A protein that normally holds DNA poses an awkward chemical problem for a small binder. The surface of the TATA-box binding protein, here from a flowering plant (Pentapetalae), mixes positive charges, greasy side chains and polar backbone, and a partner has to pay for the water it displaces from each of them.

The target sequence is: MPRILNTYSLMRFQRFAAVIMRIRDPKTTALIFASGKMVCTGAKSEQQSKLAARKYARIIQKLGFPAKFKDFKIQNIVGSCDVKFPIRLEGLAYAHGAFSSYEPELFPGLIYRMKQPKIVLLIFVSGKIVLTGAKVRDETYAAFENIYPVLNEFRKVQQ

The starting design, a 63-residue minibinder, is: RRRLKLFYTNVVFDADEGDERFQEIATLFAAGLPIFRDEDDDEDDEELDARLAAFLDRALARQ

Structure prediction before any mutation:
Amino acid sequence: MPRILNTYSLMRFQRFAAVIMRIRDPKTTALIFASGKMVCTGAKSEQQSKLAARKYARIIQKLGFPAKFKDFKIQNIVGSCDVKFPIRLEGLAYAHGAFSSYEPELFPGLIYRMKQPKIVLLIFVSGKIVLTGAKVRDETYAAFENIYPVLNEFRKVQQ
Amino acid sequence: RRRLKLFYTNVVFDADEGDERFQEIATLFAAGLPIFRDEDDDEDDEELDARLAAFLDRALARQ
């Protein structure tokens, strides 16, 4: 394999078959399905994200796999933040059960599916928060402004 | 205000199409990268891949 395809691993997930690929420039990671669907993330700009996606598509086509890379439809923005206080996830999940999925024995973070804006948040005991699904930055910021009071209400008490 | 780090993602939605499960997988995969915060590219790639795979399997299995 060429060095521009630095890491190639075939991951057989429990529920679907996909491969994870990486390139160094732009530094990105892609999840590629046998159906031809692809997710490419890690780029720091929209232009670099599109460039990376095209590079992955060319690699797959050169390898002779039947790839259906017709359109790159959605640019998705991922936000990351540390609110710097711990959070009572069980309490949060109970109070917001309609939005929350929290099974700490299986995954340590709470998955919060906000409806307005339509954003998925991952919330961790440590206070680290990930927000994903936004198409414009304002949605990411709006989702954070909406969740922050909830995080603060469920702050773990540590005088 | 808060220091949000922003990452941009291209998500390809093939015409299989309004596949809600694929959209969920794509969203969670895009979120998983910053969670694991790998500072060292080359030495940790295989560990990152394994953690991403485990994350996706668990998150999707427990909808």

All structures and changes in binding described here are computed, and none has been checked by experiment. Mutations always refer to the binder, and each mutant is compared with the parent, the best design up to that point. The first parent is the starting design, which the prediction cannot place on the target with confidence.

## Mutant 1

What does I35D+D49W do, with one mutation in each of the binder's helices? The predicted effect is negative, and the parent stays. The first helix trades a hydrophobic side chain for a charge, and the second trades a charge for a large ring. Neither design docks reliably, so the loss cannot be traced to a contact or to either mutation alone.

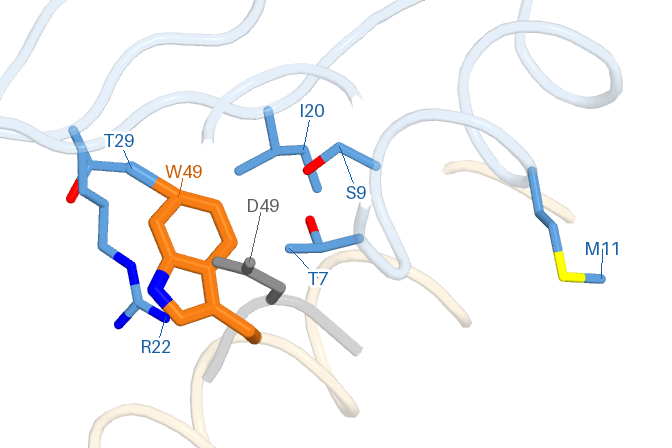
D49W near target T7, S9, M11, I20, R22 and T29, with the old side chain in gray, the new one in orange and target residues in blue. Here and below, any dashes link polar atoms that lie close in one sampled model; the description keeps to bonds found in a majority of the models.

## Mutant 2

How does D41E, in the loop between the helices, compare? Predicted affinity is about the same, so it is not adopted. Glutamate keeps the negative charge and adds one methylene group, a modest change that leaves the binder's placement uncertain.

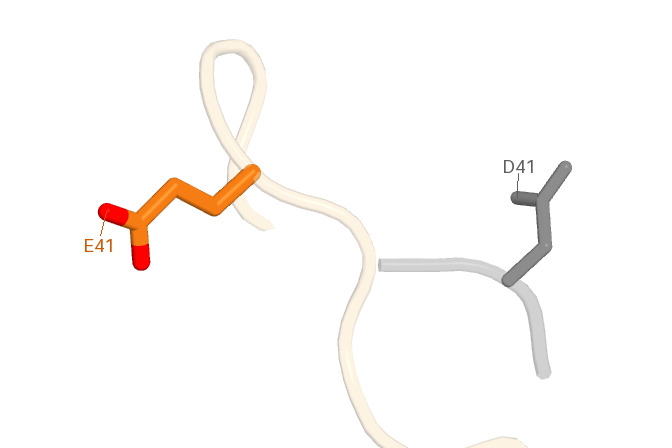
D41E, with the old binder laid onto the new pose and no target residue near enough to draw.

## Mutant 3

What follows from F22E in the first helix? It draws level in the prediction, and the parent is retained. The parent offers no dependable contacts for comparison, while the new glutamate rests against target F33 and hydrogen-bonds to target S35. These contacts bring no net advantage.

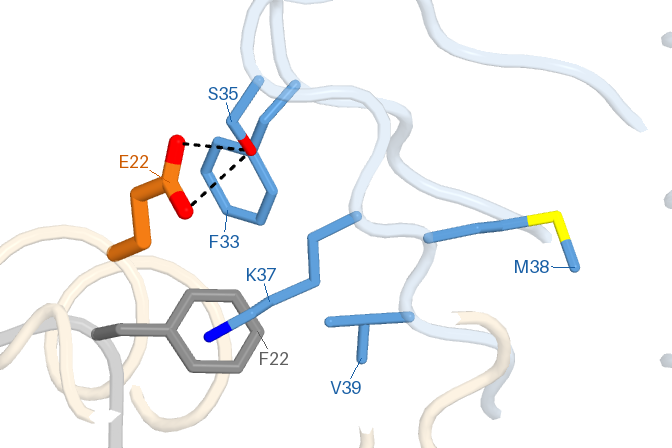
F22E with target F33, S35, K37, M38 and V39.

## Mutant 4

Does R21K, also in the first helix, change anything? By the score it hardly does, and arginine stays. Both side chains are long and positive, and the lysine forms no lasting contact with the target, which fits a neutral exchange.

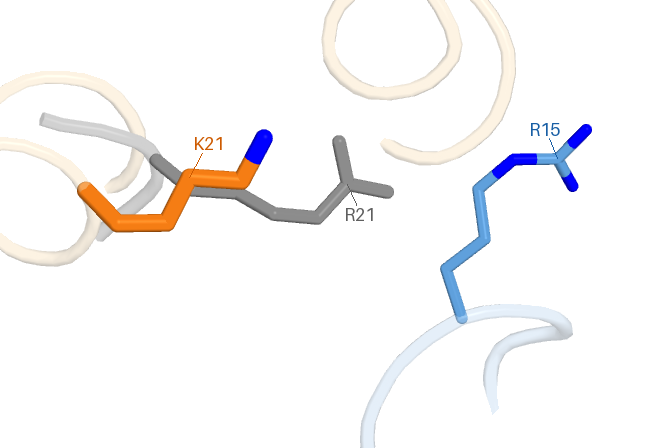
R21K beside target R15.

## Mutant 5

How does L6F+D41P fare? It comes out behind in the prediction and is dropped. Phenylalanine adds bulk to the binder's strand, while proline stiffens the loop and removes a charge. With no trustworthy complex before or after, either could be responsible.

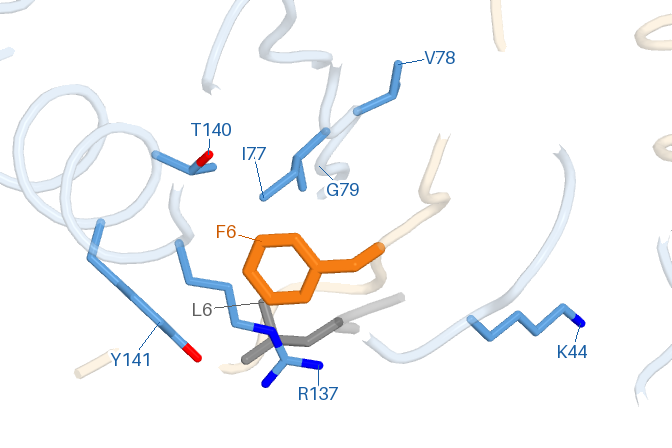
L6F with target K44, I77, V78, G79, R137, T140 and Y141.

## Mutant 6

What is the effect of A61G, near the end of the second helix? Predicted affinity barely moves, and the parent stands. Glycine generally loosens a helix, but that may matter little so close to the chain's end. The binding position remains unresolved.

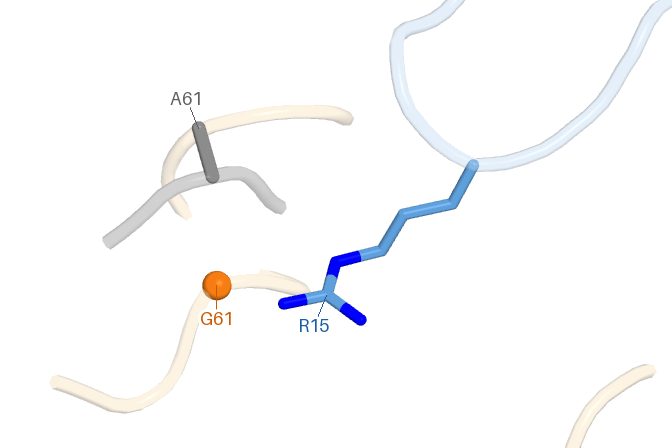
A61G beside target R15.

## Mutant 7

What happens with L48K in the second helix? The result is a tie by the score, so leucine is kept. The lysine does not engage the target consistently, and a charge left facing water would be expected to cost little and gain little.

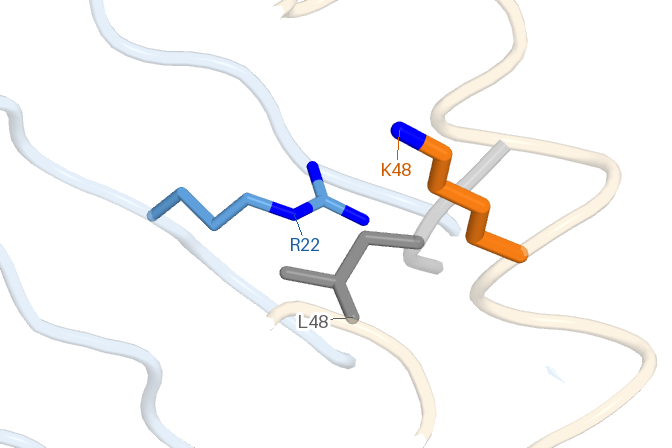
L48K beside target R22.

## Mutant 8

How does F29H, in the first helix, turn out? Predicted affinity is lower, and the mutant is discarded. Histidine keeps a ring but is smaller and more polar. The position may prefer a hydrophobic side chain, although neither model is firm enough to show what it touches.

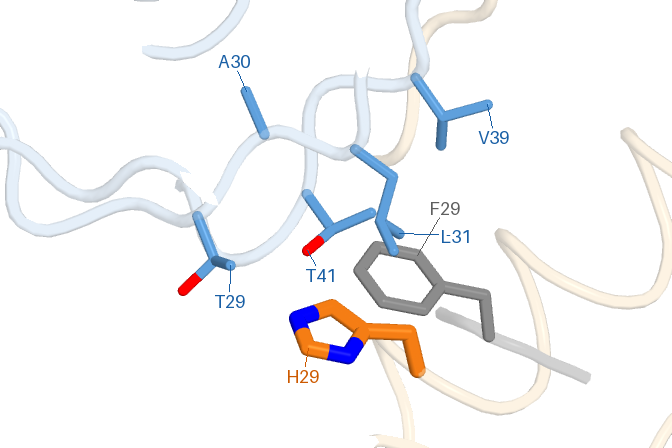
F29H with target T29, A30, L31, V39 and T41.

## Mutant 9

What about F29D at the same position? This mutant is also inferior by the score, and phenylalanine stays. There is still no reliable complex to inspect. Two polar replacements, one a ring and one a short acid, now suggest that the hydrophobic character of binder F29 is useful.

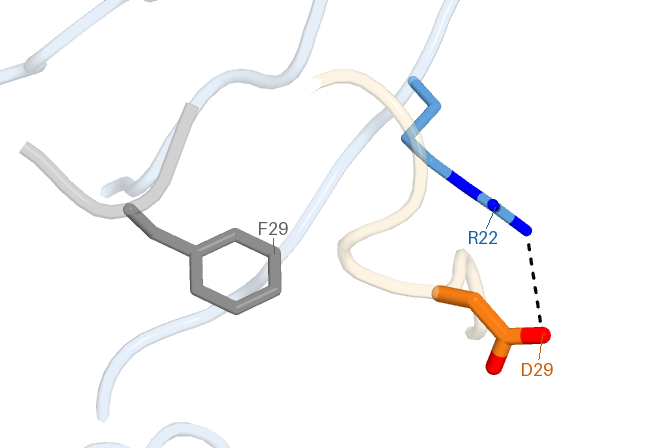
F29D near target R22, with the old binder laid onto the new pose.

## Mutant 10

What does T9K do in the binder's strand? It is expected to reduce affinity and is not carried forward. Threonine's branched side chain favors strands, whereas lysine is flexible and adds positive charge to a binder facing a basic protein. Either difference could matter, but the docking is too uncertain to tell.

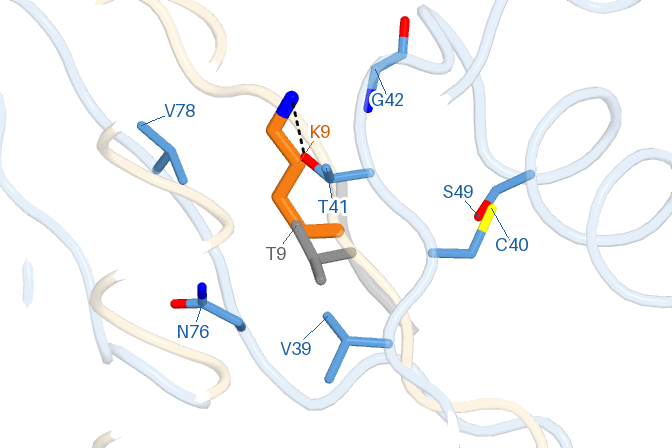
T9K with target V39, C40, T41, G42, S49, N76 and V78.

## Mutant 11

How does F13G, in the loop after the strand, compare? It comes out ahead in the prediction and becomes the parent. The binder now has a defined position on the target, yet the glycine itself only grazes target K37, so its own contacts do not explain the gain. Removing the ring may relieve crowding, or glycine's flexible backbone may let the chain turn more easily as it leaves the strand.

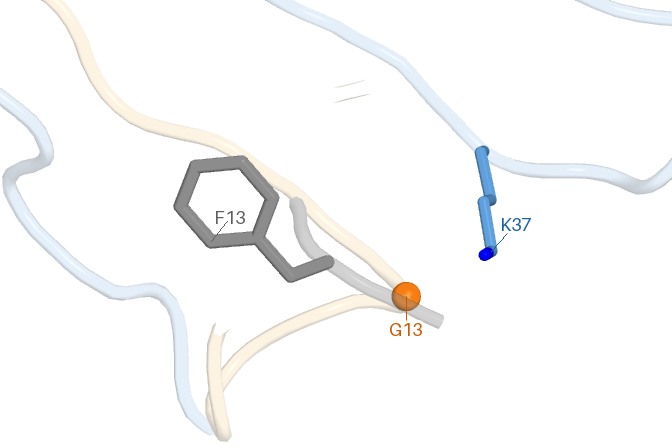
F13G near target K37, with the old binder laid onto the new pose.

## Mutant 12

What does F22I do to this parent? Predicted affinity is much lower, and the mutation is rejected. Binder F22 lies against target F33, K37, M38 and V39, and with isoleucine the whole complex becomes uncertain again. The smaller, branched side chain may cover this patch less fully, and this parent may have too little grip elsewhere to compensate.

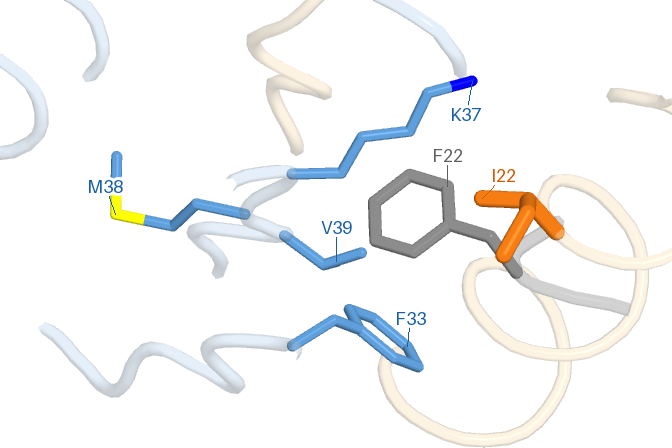
F22I with target F33, K37, M38 and V39.

## Mutant 13

What comes of P34R in the first helix? The predicted effect is positive, and this mutant takes over as parent. Proline touches target S80, whereas arginine lies against target V78 and V130, probably using its long hydrocarbon stem. Replacing proline also restores a backbone NH, which may steady the helix.

The interface shifts elsewhere too. Binder Y8 gives up a hydrogen bond to target S49, but pairs its backbone with target G42 and packs against target I74. Binder I35 moves from target V130 to L122, and binder R21 loses a hydrogen bond to the backbone of target R15. The gain may owe as much to this reseating as to the arginine.

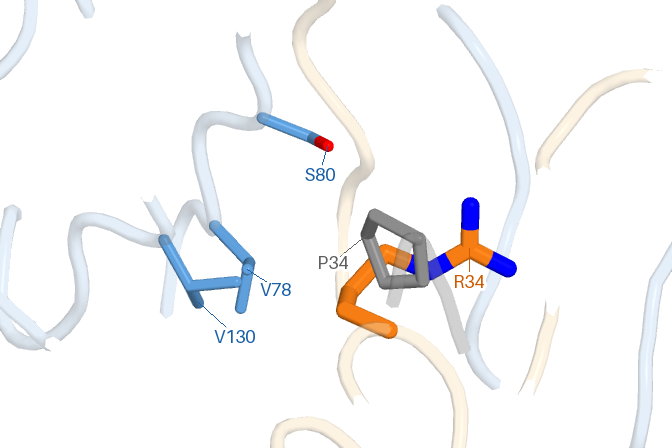
P34R with target V78, S80 and V130.

## Mutant 14

How does N10A+D38M, in the strand and first helix respectively, perform? It is expected to enhance affinity, and both mutations pass into the new parent. At binder position 10, alanine loses asparagine's hydrogen bonds to target S49, keeps the backbone pairing with target C40 and the contact with I74, and adds target F72. A small nonpolar group plausibly suits those hydrophobic neighbors.

At binder position 38, aspartate only brushes target K128, while methionine packs against it and target S80 and hydrogen-bonds to K128 through its backbone. Binder R2 also gains contact with target F144 and Y148, and binder Y8 with target A43. The credit cannot be divided between the two mutations.

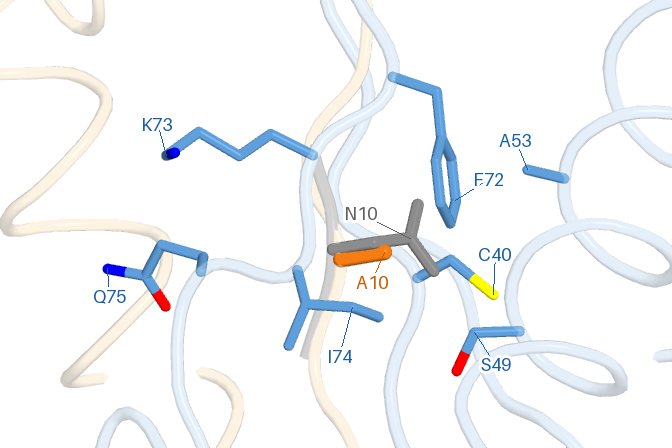
N10A with target C40, S49, A53, F72, K73, I74 and Q75.

## Mutant 15

What is the result of L4I+T27S, just before the strand and in the first helix? It is inferior by the score, so the parent holds. Isoleucine keeps leucine's contacts with target Y141 and F144 but exchanges T140 for G79 and C81. Serine keeps threonine's hydrogen bond to target Q75 and adds one from its backbone to target T132, which binder A31 now touches too.

Meanwhile, binder R2 leaves target Y148 and binder Y8 leaves target A43. Isoleucine's different branching may shift the start of the chain, but the contacts are mixed and neither mutation is tested alone.

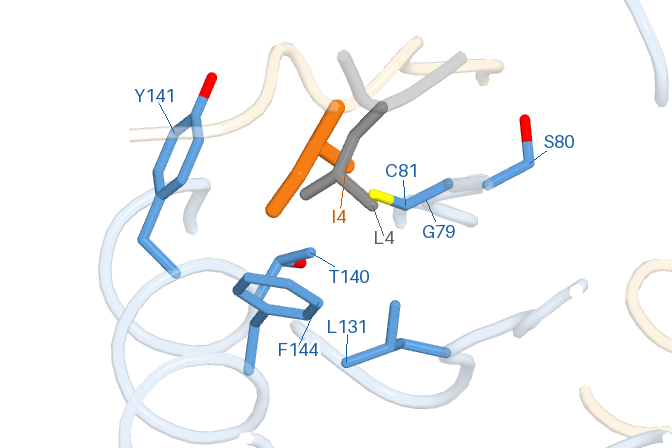
L4I with target G79, S80, C81, L131, T140, Y141 and F144.

## Mutant 16

What does L6E do in the strand? It falls far behind in the prediction and is discarded. Leucine nestles among target I77, R137, T140 and Y141. Glutamate keeps the first two and forms a salt bridge with R137, but loses T140 and Y141. Binder L4 also leaves target T140, binder Y8 leaves target A43, and binder D14 loses its salt bridge with target K37.

A new salt bridge from binder E24 to target R113 and extra packing by binder T27 do not compensate. The likely lesson is that an ion pair cannot repay the cost of putting a charge in this largely hydrophobic pocket.

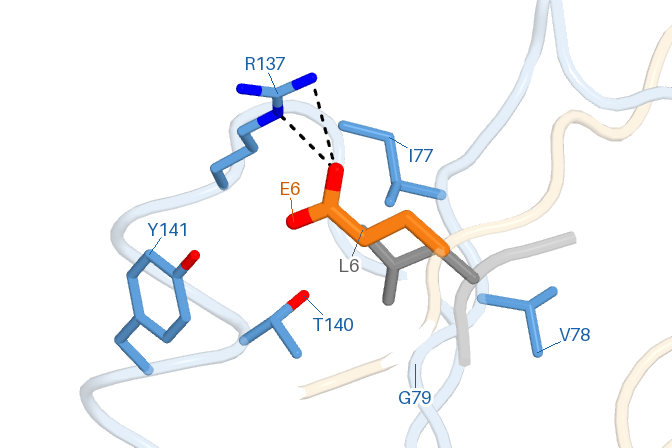
L6E with target I77, V78, G79, R137, T140 and Y141.

## Mutant 17

How does L6A+M38L compare? The predicted effect is strongly negative, and neither mutation is kept. Alanine only skims target I77, R137 and their neighbors, and no longer reaches T140 or Y141. Leucine at binder position 38 retains the packing against target S80 and K128 but loses the backbone hydrogen bond, while binder T27 gains contact with target T132. Given L6E, an underfilled pocket is the likelier cause, although M38L may contribute.

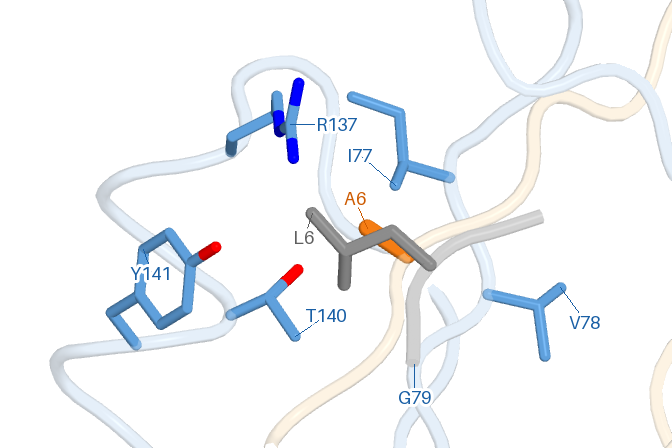
L6A with target I77, V78, G79, R137, T140 and Y141.

## Mutant 18

What does F22I do in the current parent? Predicted affinity is essentially unchanged, and phenylalanine is retained. Isoleucine still touches target F33, K37 and V39, losing only M38. Binder A15 and A26 gain contacts with target D71 and Q75 respectively, while binder R2 leaves target F144 and Y148 and binder F29 leaves target A30. The same mutation was very costly in mutant 12, so the mutations adopted since then probably make the binder less dependent on this one ring.

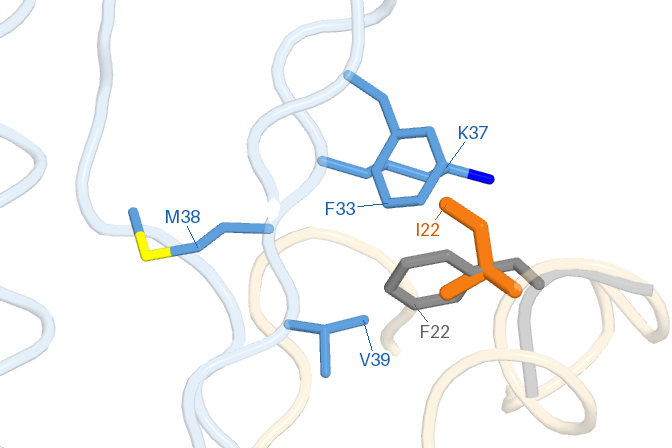
F22I in the later parent, with target F33, K37, M38 and V39.

## What the target asks of a binder

The best design is mutant 14, which carries N10A+F13G+P34R+D38M. It is far superior to the starting design by the score, and its interface is predicted with confidence.

Its sequence is: RRRLKLFYTAVVGDADEGDERFQEIATLFAAGLRIFRMEDDDEDDEELDARLAAFLDRALARQ

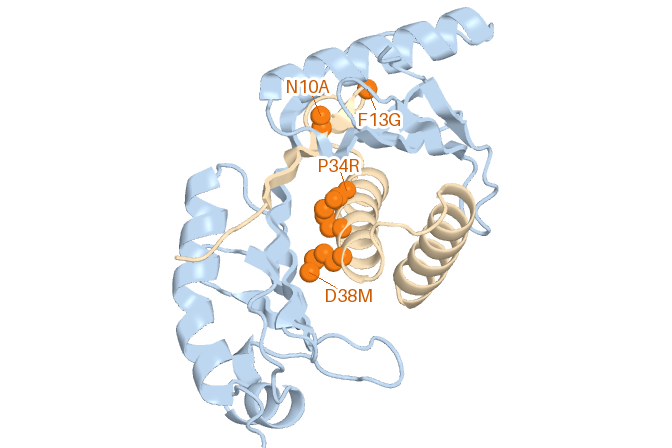
The final complex, with the target in pale blue, the binder in pale orange and side chains that differ from the start as orange spheres.

The predictions favor a binder strand whose backbone pairs with the target on both sides, along target M38 to A43 and K70 to S80. Binder position 6 does best with leucine filling the pocket at target I77, R137, T140 and Y141. With less certainty, the results favor leucine at binder position 4, threonine at 9 against target T41 and N76, and alanine at 10 beside target F72 and I74. Glycine is preferred to phenylalanine at binder position 13, where its backbone bonds to target K70 in the final model.

The first helix supplies a mostly hydrophobic face. Binder F22 covers target F33 and V39, with isoleucine tolerated only in the later parent. Binder F29 sits against target I20, L31 and V39, and binder I35 against target L122, F124 and V130. Long side chains are favored at binder positions 34 and 38, though methionine's benefit is never isolated. Binder D14 and D19 form salt bridges with target K37, and binder D45 and D49 with target R22.

The predictions argue against proline at binder position 34, lysine at 9, polar replacements at 29, and a charged or probably an undersized side chain at 6. Above all, they disfavor trading hydrophobic packing in that pocket for a salt bridge.